The target was a tail protein from a viral metagenome, possibly a single domain of it.

Target sequence (residues cited without a prefix): MVKSVERRYGWETTSFRNKEGVLHNTRGPAIKTDYGGGQWDRTWYASGLRHRAGGPAEENSDGRQWWYTHGKLHRTDGPAVTFPEGNAVGHQFWIDGVPYTKEAFDLQAALMNLQIA

Starting antibody Fv (heavy chain H: and light chain L:, each numbered sequentially): VH: DVQLQESGPSLVKPSQTLSLTCSVTGDYISSPPWSWIRKFPGNRLEYMGYVVSKRNKFYNPSLKSRISITRDTSKNQYYLDLNSVTTEDTATYYCANFFLEYWGQGTLVTVSA VL: DIVLTQSPATLSVTPGNSVSLSCRASQSVDKYLHWYQQKSHESPRLLIKYADTLESGIPSRFSGSGSGTDFTLSINSVETEDFGMYFCQQDETENLTFGGGTKLEIK

The predicted pose of the binder on its target:
Amino acid sequence: MVKSVERRYGWETTSFRNKEGVLHNTRGPAIKTDYGGGQWDRTWYASGLRHRAGGPAEENSDGRQWWYTHGKLHRTDGPAVTFPEGNAVGHQFWIDGVPYTKEAFDLQAALMNLQIA
Amino acid sequence: DVQLQESGPSLVKPSQTLSLTCSVTGDYISSPPWSWIRKFPGNRLEYMGYVVSKRNKFYNPSLKSRISITRDTSKNQYYLDLNSVTTEDTATYYCANFFLEYWGQGTLVTVSA
Amino acid sequence: DIVLTQSPATLSVTPGNSVSLSCRASQSVDKYLHWYQQKSHESPRLLIKYADTLESGIPSRFSGSGSGTDFTLSINSVETEDFGMYFCQQDETENLTFGGGTKLEIK
């Protein structure tokens, strides 16, 4: 796993790559940027695909979160895309890269969580 | 898919302020920074600047104090204000992310008496 | 400001032939040079980032090379959908600049 740090514009970006040269980190974000002034973002990757078990695979200092499993928006216990309270863009529900209404999500997630695939 | 959409007037009179809104929608709504770019008649592109936060911005020196770029994180909207416009500000205006991977469709703004 | 000079201004080509477009920077931009295509009434489309890295979804007939001040976009076996404007852009500094463009047209 290869760490690199790039400093440009007063920003600091840290990235981690595997020996194949793709973003990858099993211990934390595979790429993160500090813009200064309390602004930042972080993204988790496994073998070049956005991925994190048990948490959002992308998050930022504005409080936005994206849940990914193997490169696809995915979450079965809540919305895969979330925003801070009061945001005009509502939360979004995604399973295996497919968007759902809240109602369809509740049914589909319950079926998936009870079944062995 | 990220979608960016510019909105605002298509015609502005000289000496007025040109005000545009960029609305960001889609399944991925990226973090700052957000950029404004314009394309003049004759295919010349000009980077106007970016915003990360109130205290972390960049404005093209050629626009000096005429430009303001702001954001409203609660609305996923980013704003361009360009003061004291002249006919030389006639252009197609684009919003984009900083790395210019995602662009809006562009909006033509004509400055004419 | 970093000035990007593209040449030629216009390049006429018969489909099936290969071409190279030049971008020269007034000072080193290291590898922070990117290539865009823009067709009439469309927004710019990113083709190549960091001089030589092909953007996802871009055909492999496009390639980029160079570092520092001299950069080349190559199109192997030009197709009819490739005609349009091509721009280089640097972000070595936060005052991003664009080249003047090369128009690729049918011969």

All structures and binding outcomes here were computed predictions, never assay measurements.

## Variant 1

H:P33Y/H:V52W/L:E92W left the predicted hold on the target far looser than that of the starting design, which remained the reference. No reliable pose emerged. H:P33 in CDR-H1 and H:V52 in CDR-H2 had both rested against W11 and Y35, where larger rings may not fit.

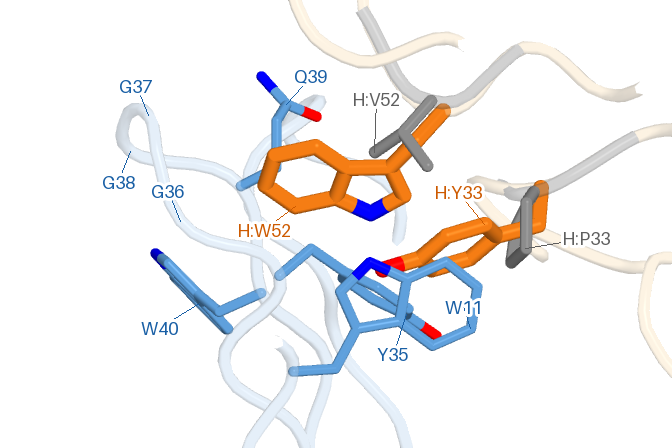
H:V52W and H:P33Y overlaid on the earlier pose near W11, Y35 and Q39, with old side chains gray, new ones orange and target residues blue. Each close-up shows one of several predicted models, with close polar atoms joined by dashes; the text goes by what most predictions agree on, which may be fewer bonds.

## Variant 2

H:S31G/H:Y50F/L:E92L made the binder stick less tightly in the prediction. Glycine lost the serine's hydrogen bond to N60 and its packing against D41, a plausible cost. H:F50 still lay against W11, and L:L92 stayed peripheral.

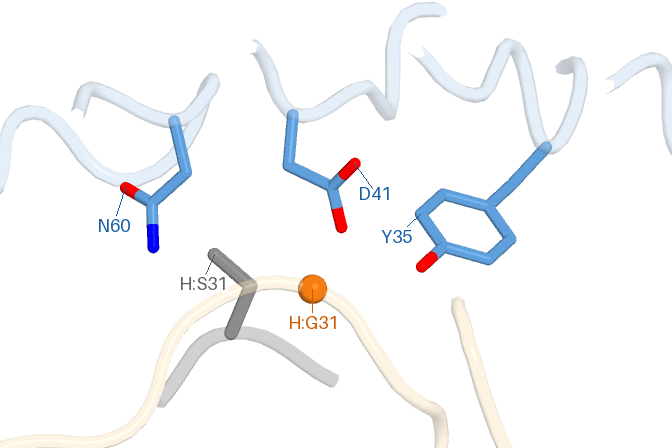
H:S31G beside Y35, D41 and N60.

## Variant 3

With H:D27P/H:V52I/H:N56E, the binder was expected to bind more tightly, and this became the reference. H:P27 kept its contacts with L73 and W94 and added a backbone hydrogen bond to W66; proline may suit these nonpolar neighbors better than a charge. H:I52 retained W11, Y35 and Q39, while H:E56 traded a hydrogen bond to the Y35 backbone for packing against G36 and G37. The gain came despite H:Y28 leaving E58 and W66.

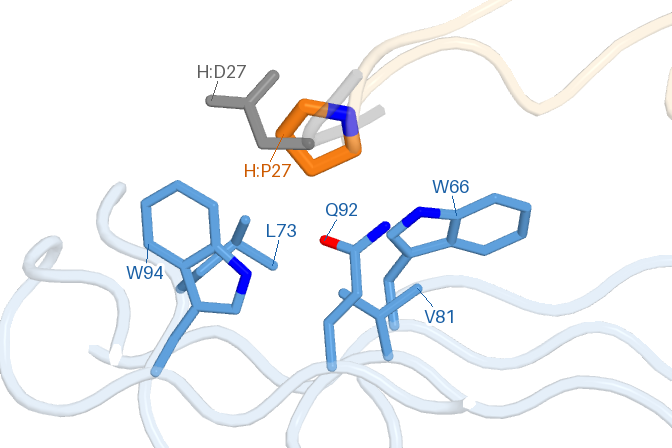
H:D27P among W66, L73, Q92 and W94.

## Variant 4

H:Y28L/H:P33W/L:Y32F greatly loosened the predicted hold, and the model found no dependable pose. The changes removed the ring touching Y68 and L73, put bulk beside W11 and Y35, and deleted the CDR-L1 hydroxyl that could hydrogen bond to E6. Any could have been responsible.

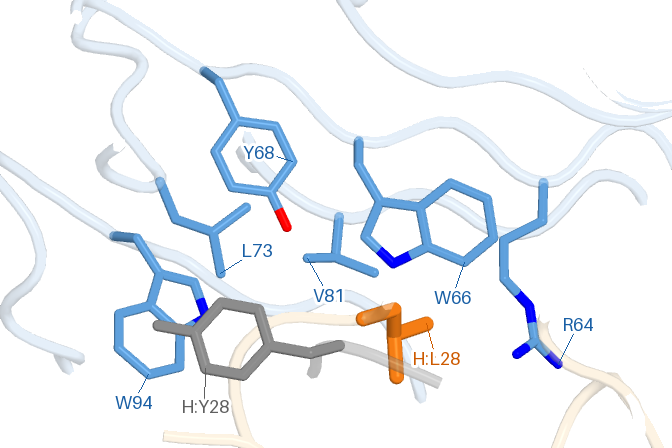
H:Y28L near W66, Y68 and L73.

## Variant 5

H:I29V/H:I52R/L:T93D made the modelled binder stick far less tightly. H:R52 kept Y35 but lost W11 and Q39, and H:P32 and H:P33 lost their hold on Y35. A long, charged side chain probably disturbed this aromatic patch. New contacts from H:V29 to F83 and V89 did not compensate.

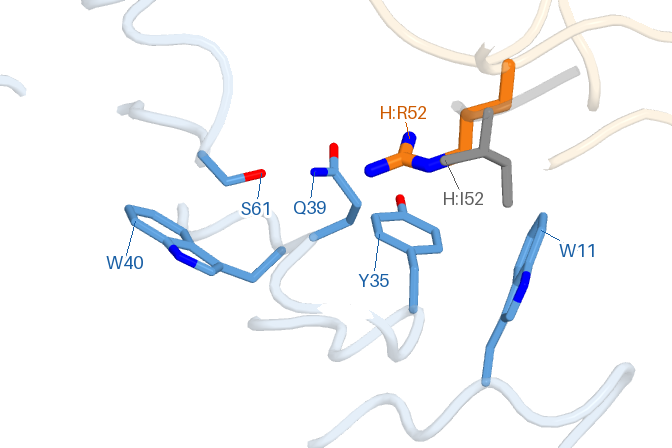
H:I52R beside W11, Y35 and Q39.

## Variant 6

With H:S30F/H:I52R/L:Y32V, binding was expected to be much weaker, and the pose was uncertain. Arginine again replaced the isoleucine at W11, and valine could not supply the tyrosine's hydrogen bond to E6. H:S30 had only grazed E58, N60 and W66, but that need not have meant room for a ring.

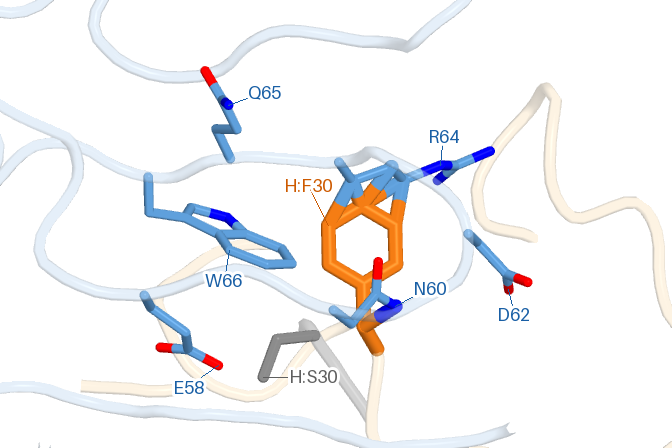
H:S30F near E58, N60 and W66.

## Variant 7

H:P33S/L:D91F/L:E92W left the predicted hold far looser, with no trustworthy pose. Phenylalanine could not reproduce the salt bridge from L:D91, in CDR-L3, to R8. Serine gave up the rigid proline ring that had met W11 and Y35.

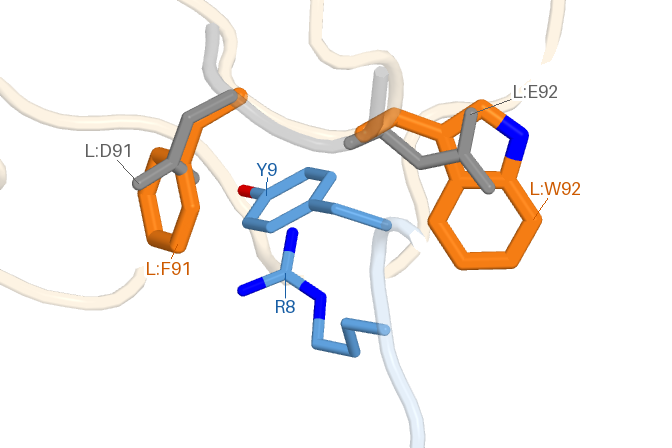
L:D91F and L:E92W overlaid on the earlier pose beside R8 and Y9.

## Variant 8

H:I29T/H:S30G made the binder stick more tightly in the prediction and was adopted as the reference. H:T29 settled against W66, which isoleucine had only brushed, while H:G30 made little contact. Smaller side chains and glycine's flexibility may have let CDR-H1 sit more comfortably, though neither change was tested alone.

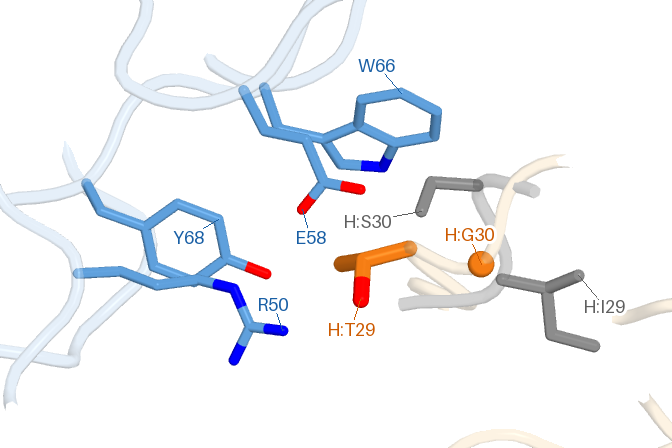
H:I29T and H:S30G near E58, W66 and Y68.

## Variant 9

With H:S53T/H:F98Y/L:D91E, the binder was expected to bind far less tightly. The contacts did not explain this. H:T53 still touched Q39, H:Y98 in CDR-H3 kept Y9 and W11 and added a hydrogen bond to Y9, and L:E91 preserved the R8 salt bridge. Each side chain was slightly larger, so subtle crowding was possible.

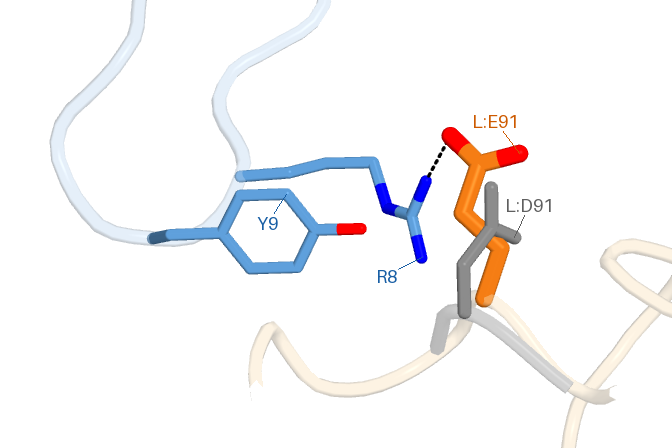
L:D91E beside R8 and Y9.

## Variant 10

H:G26Y/H:T29S/H:I52L loosened the predicted hold. H:Y26 reached F83 and V89, but H:S29 gave up close packing with W66, and H:L52 lost W11. Leucine branches farther from the backbone than isoleucine, so shape may have mattered here as well as hydrophobicity.

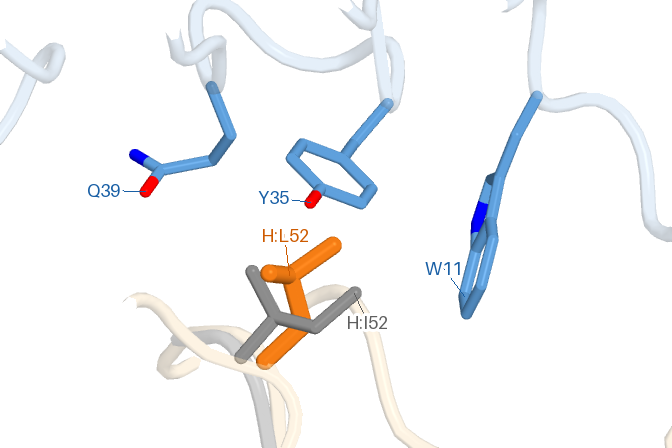
H:I52L beside W11, Y35 and Q39.

## Variant 11

H:P27Y/H:P32W/H:I52Y made the modelled binder stick far less tightly, and it could not be placed reliably. Large aromatics replaced compact residues at W94 and around Y35. Crowding was plausible, as was a change in CDR-H1 shape once its prolines at 27 and 32 were gone.

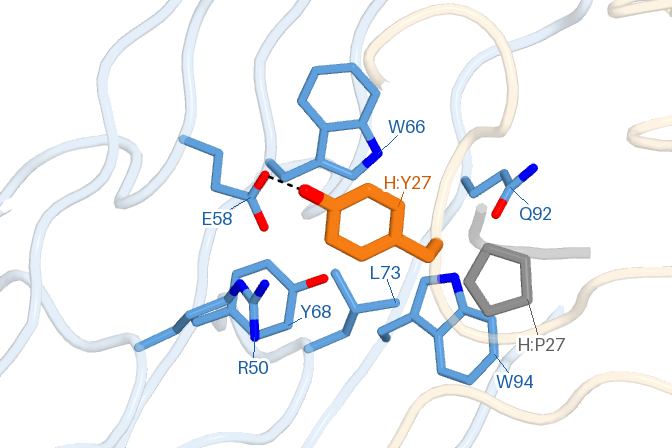
H:P27Y near W66, L73 and W94.

## Variant 12

With H:P33L/H:F98G/L:E92K, much weaker binding was expected, again without a credible pose. Glycine removed the ring lying against Y9 and W11, while leucine altered another partner of W11. Lysine also placed a positive charge near R8, where it might be repelled.

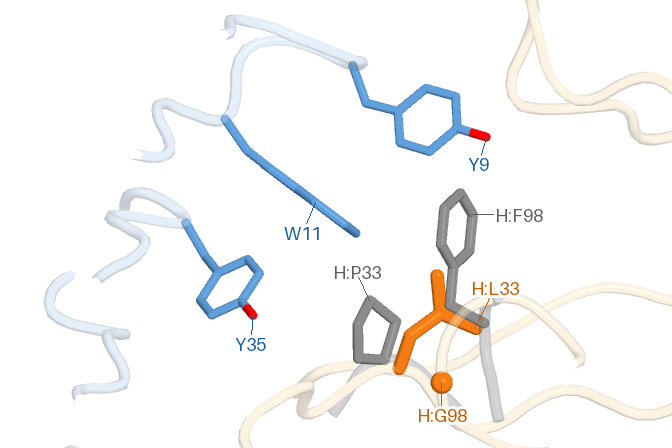
H:P33L and H:F98G beside Y9, W11 and Y35.

## Variant 13

H:T29I/H:P32K/H:E56N left the predicted hold about as it was, so the reference stayed. The pose shifted. H:K32 formed a salt bridge with D41 in place of a backbone hydrogen bond to Y35, and H:N56 hydrogen bonded to Q39 and the backbone of Y35 and G36. Meanwhile H:I29 lost W66 and H:P27 lost W94, so the polar gains may have been offset by lost packing.

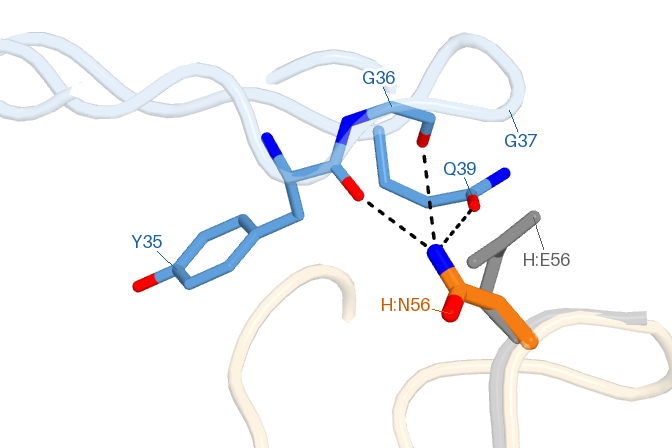
H:E56N beside Y35, G36, G37 and Q39.

## Variant 14

H:G26F/H:F99P/L:D30G made the binder stick more tightly in the prediction and became the reference. Where glycine had only skimmed Q92, H:F26 lay against W94 and P99, a natural nonpolar match. H:Y28 gained F83 and V89, and framework H:N76 hydrogen bonded to N87. Neither H:P99 nor L:G30 made steady target contact, although indirect effects remained possible.

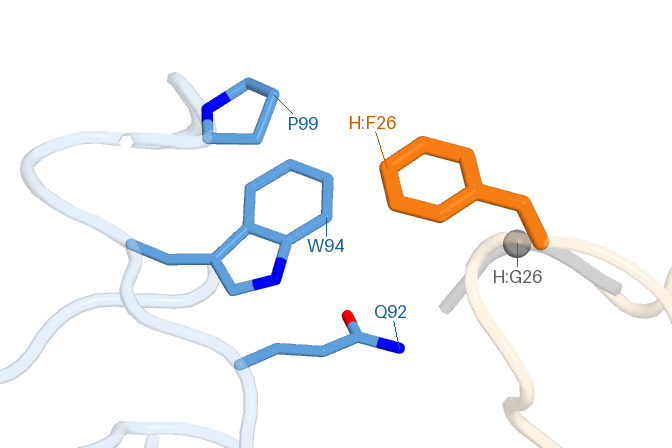
H:G26F beside Q92, W94 and P99.

## Variant 15

With H:G30V/L:D91W, the binder was expected to bind far less tightly. L:W91 kept the backbone hydrogen bonds to R8 and Y9 but lost the salt bridge, and H:V30 found no steady partner. The pose shifted, drawing H:F26 off P99 and H:Y28 off V89. Lost charge pairing or added bulk could have been the cause.

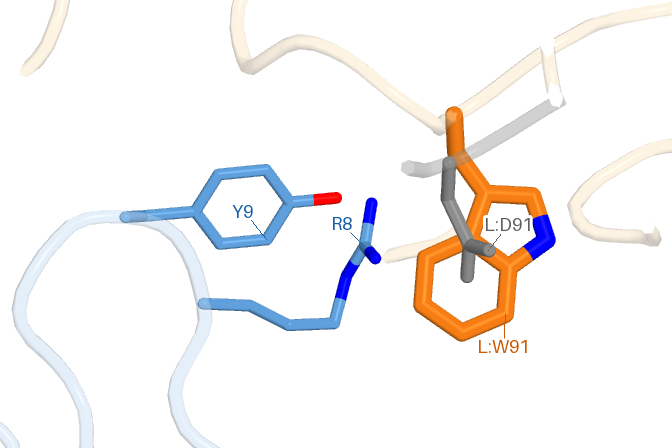
L:D91W beside R8 and Y9.

## Variant 16

H:Y28K/H:I52V/L:Y32R left the predicted hold much looser. L:R32 gained a salt bridge with E6 and a hydrogen bond to Y9, but sat close to the like-charged R8. H:K28 lost F83, V89 and the backbone hydrogen bond to R64. H:V52 missed W11, although valine had reached it in the starting design.

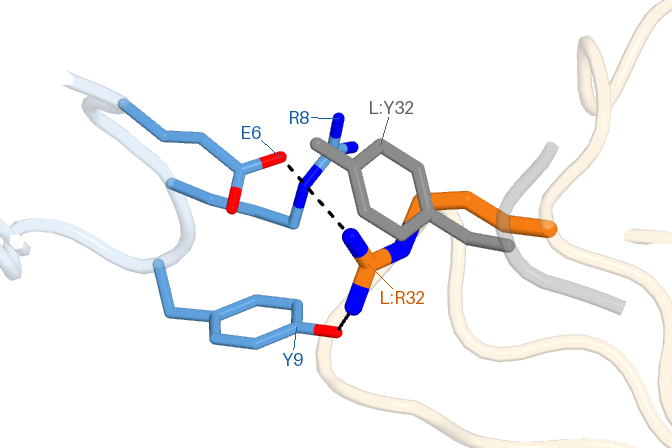
L:Y32R beside E6, R8 and Y9.

## Variant 17

H:Y28L/L:Y32E made the modelled binder stick far less tightly. L:E32 paired with R8 but approached the like-charged E6, mirroring the arginine's conflict. A site flanked by both charges seemed ill suited to either. H:L28 also lost the tyrosine's contacts with R64, F83 and V89.

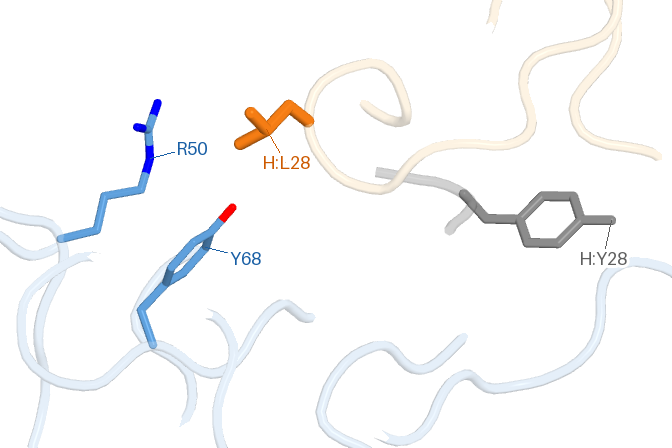
H:Y28L near R50 and Y68, with the old binder overlaid on the new pose.

## Variant 18

With H:G30P/L:Y32A, binding was expected to be far weaker. L:A32 lost E6 and scarcely reached R8, suggesting that a neutral side chain alone was not enough. H:P30 only grazed R64, and H:Y28 left F83 and V89, perhaps because proline restricted the loop.

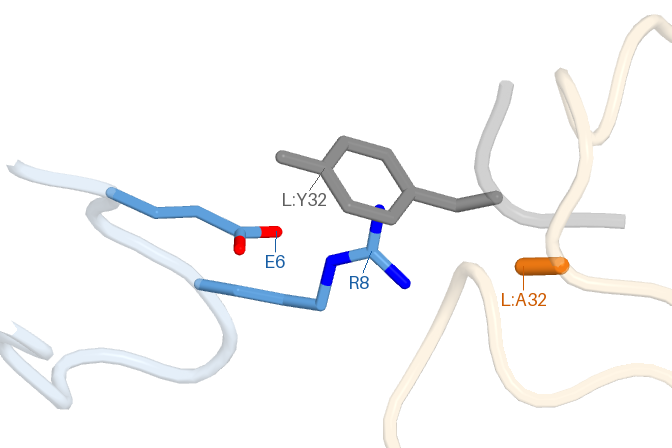
L:Y32A beside E6 and R8.

## Final design

Variant 14 was the best overall, with a confidently modelled interface and predicted binding far stronger than at the start. It carried H:G26F/H:D27P/H:I29T/H:S30G/H:V52I/H:N56E/H:F99P/L:D30G.

Final sequence: VH: DVQLQESGPSLVKPSQTLSLTCSVTFPYTGSPPWSWIRKFPGNRLEYMGYVISKREKFYNPSLKSRISITRDTSKNQYYLDLNSVTTEDTATYYCANFPLEYWGQGTLVTVSA VL: DIVLTQSPATLSVTPGNSVSLSCRASQSVGKYLHWYQQKSHESPRLLIKYADTLESGIPSRFSGSGSGTDFTLSINSVETEDFGMYFCQQDETENLTFGGGTKLEIK

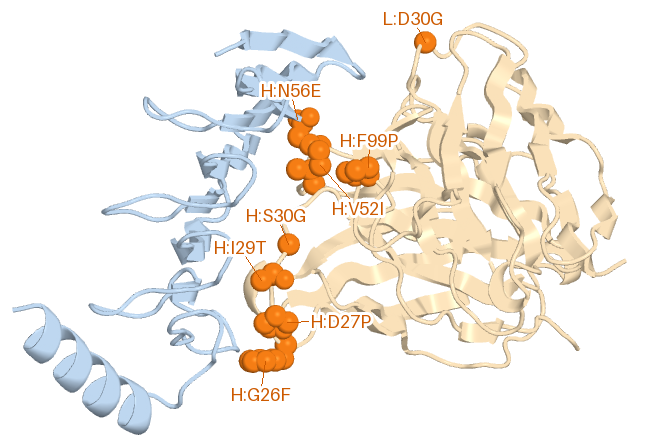
The final complex, with the target pale blue, the binder pale orange and side chains that differ from the start as orange spheres.

## What the predictions favored

Because changes always came in groups, these preferences are inferences. Around W11 and Y35, the predictions favored compact, nonpolar H:P33 and H:I52, with aromatic H:Y50 and H:F98 also meeting W11. Every variant replacing H:P33, or putting arginine or an aromatic at H:52, had far weaker predicted binding.

Across W94, P99, F83 and V89, they favored the rings of H:F26, H:P27 and H:Y28, followed by small residues at H:29 and H:30. Polar support came from H:S31 at N60, the framework salt bridge from H:R71 to D62, and hydrogen bonds from H:T73, H:S74 and H:N76 to R64, N87 and A88.

On the light chain, they favored neutral, hydrogen-bonding L:Y32 between E6 and R8, and short, acidic L:D91 against R8. They argued against a charge at L:32, larger residues at L:91 or H:30, and relying on new polar bonds to make up for lost packing.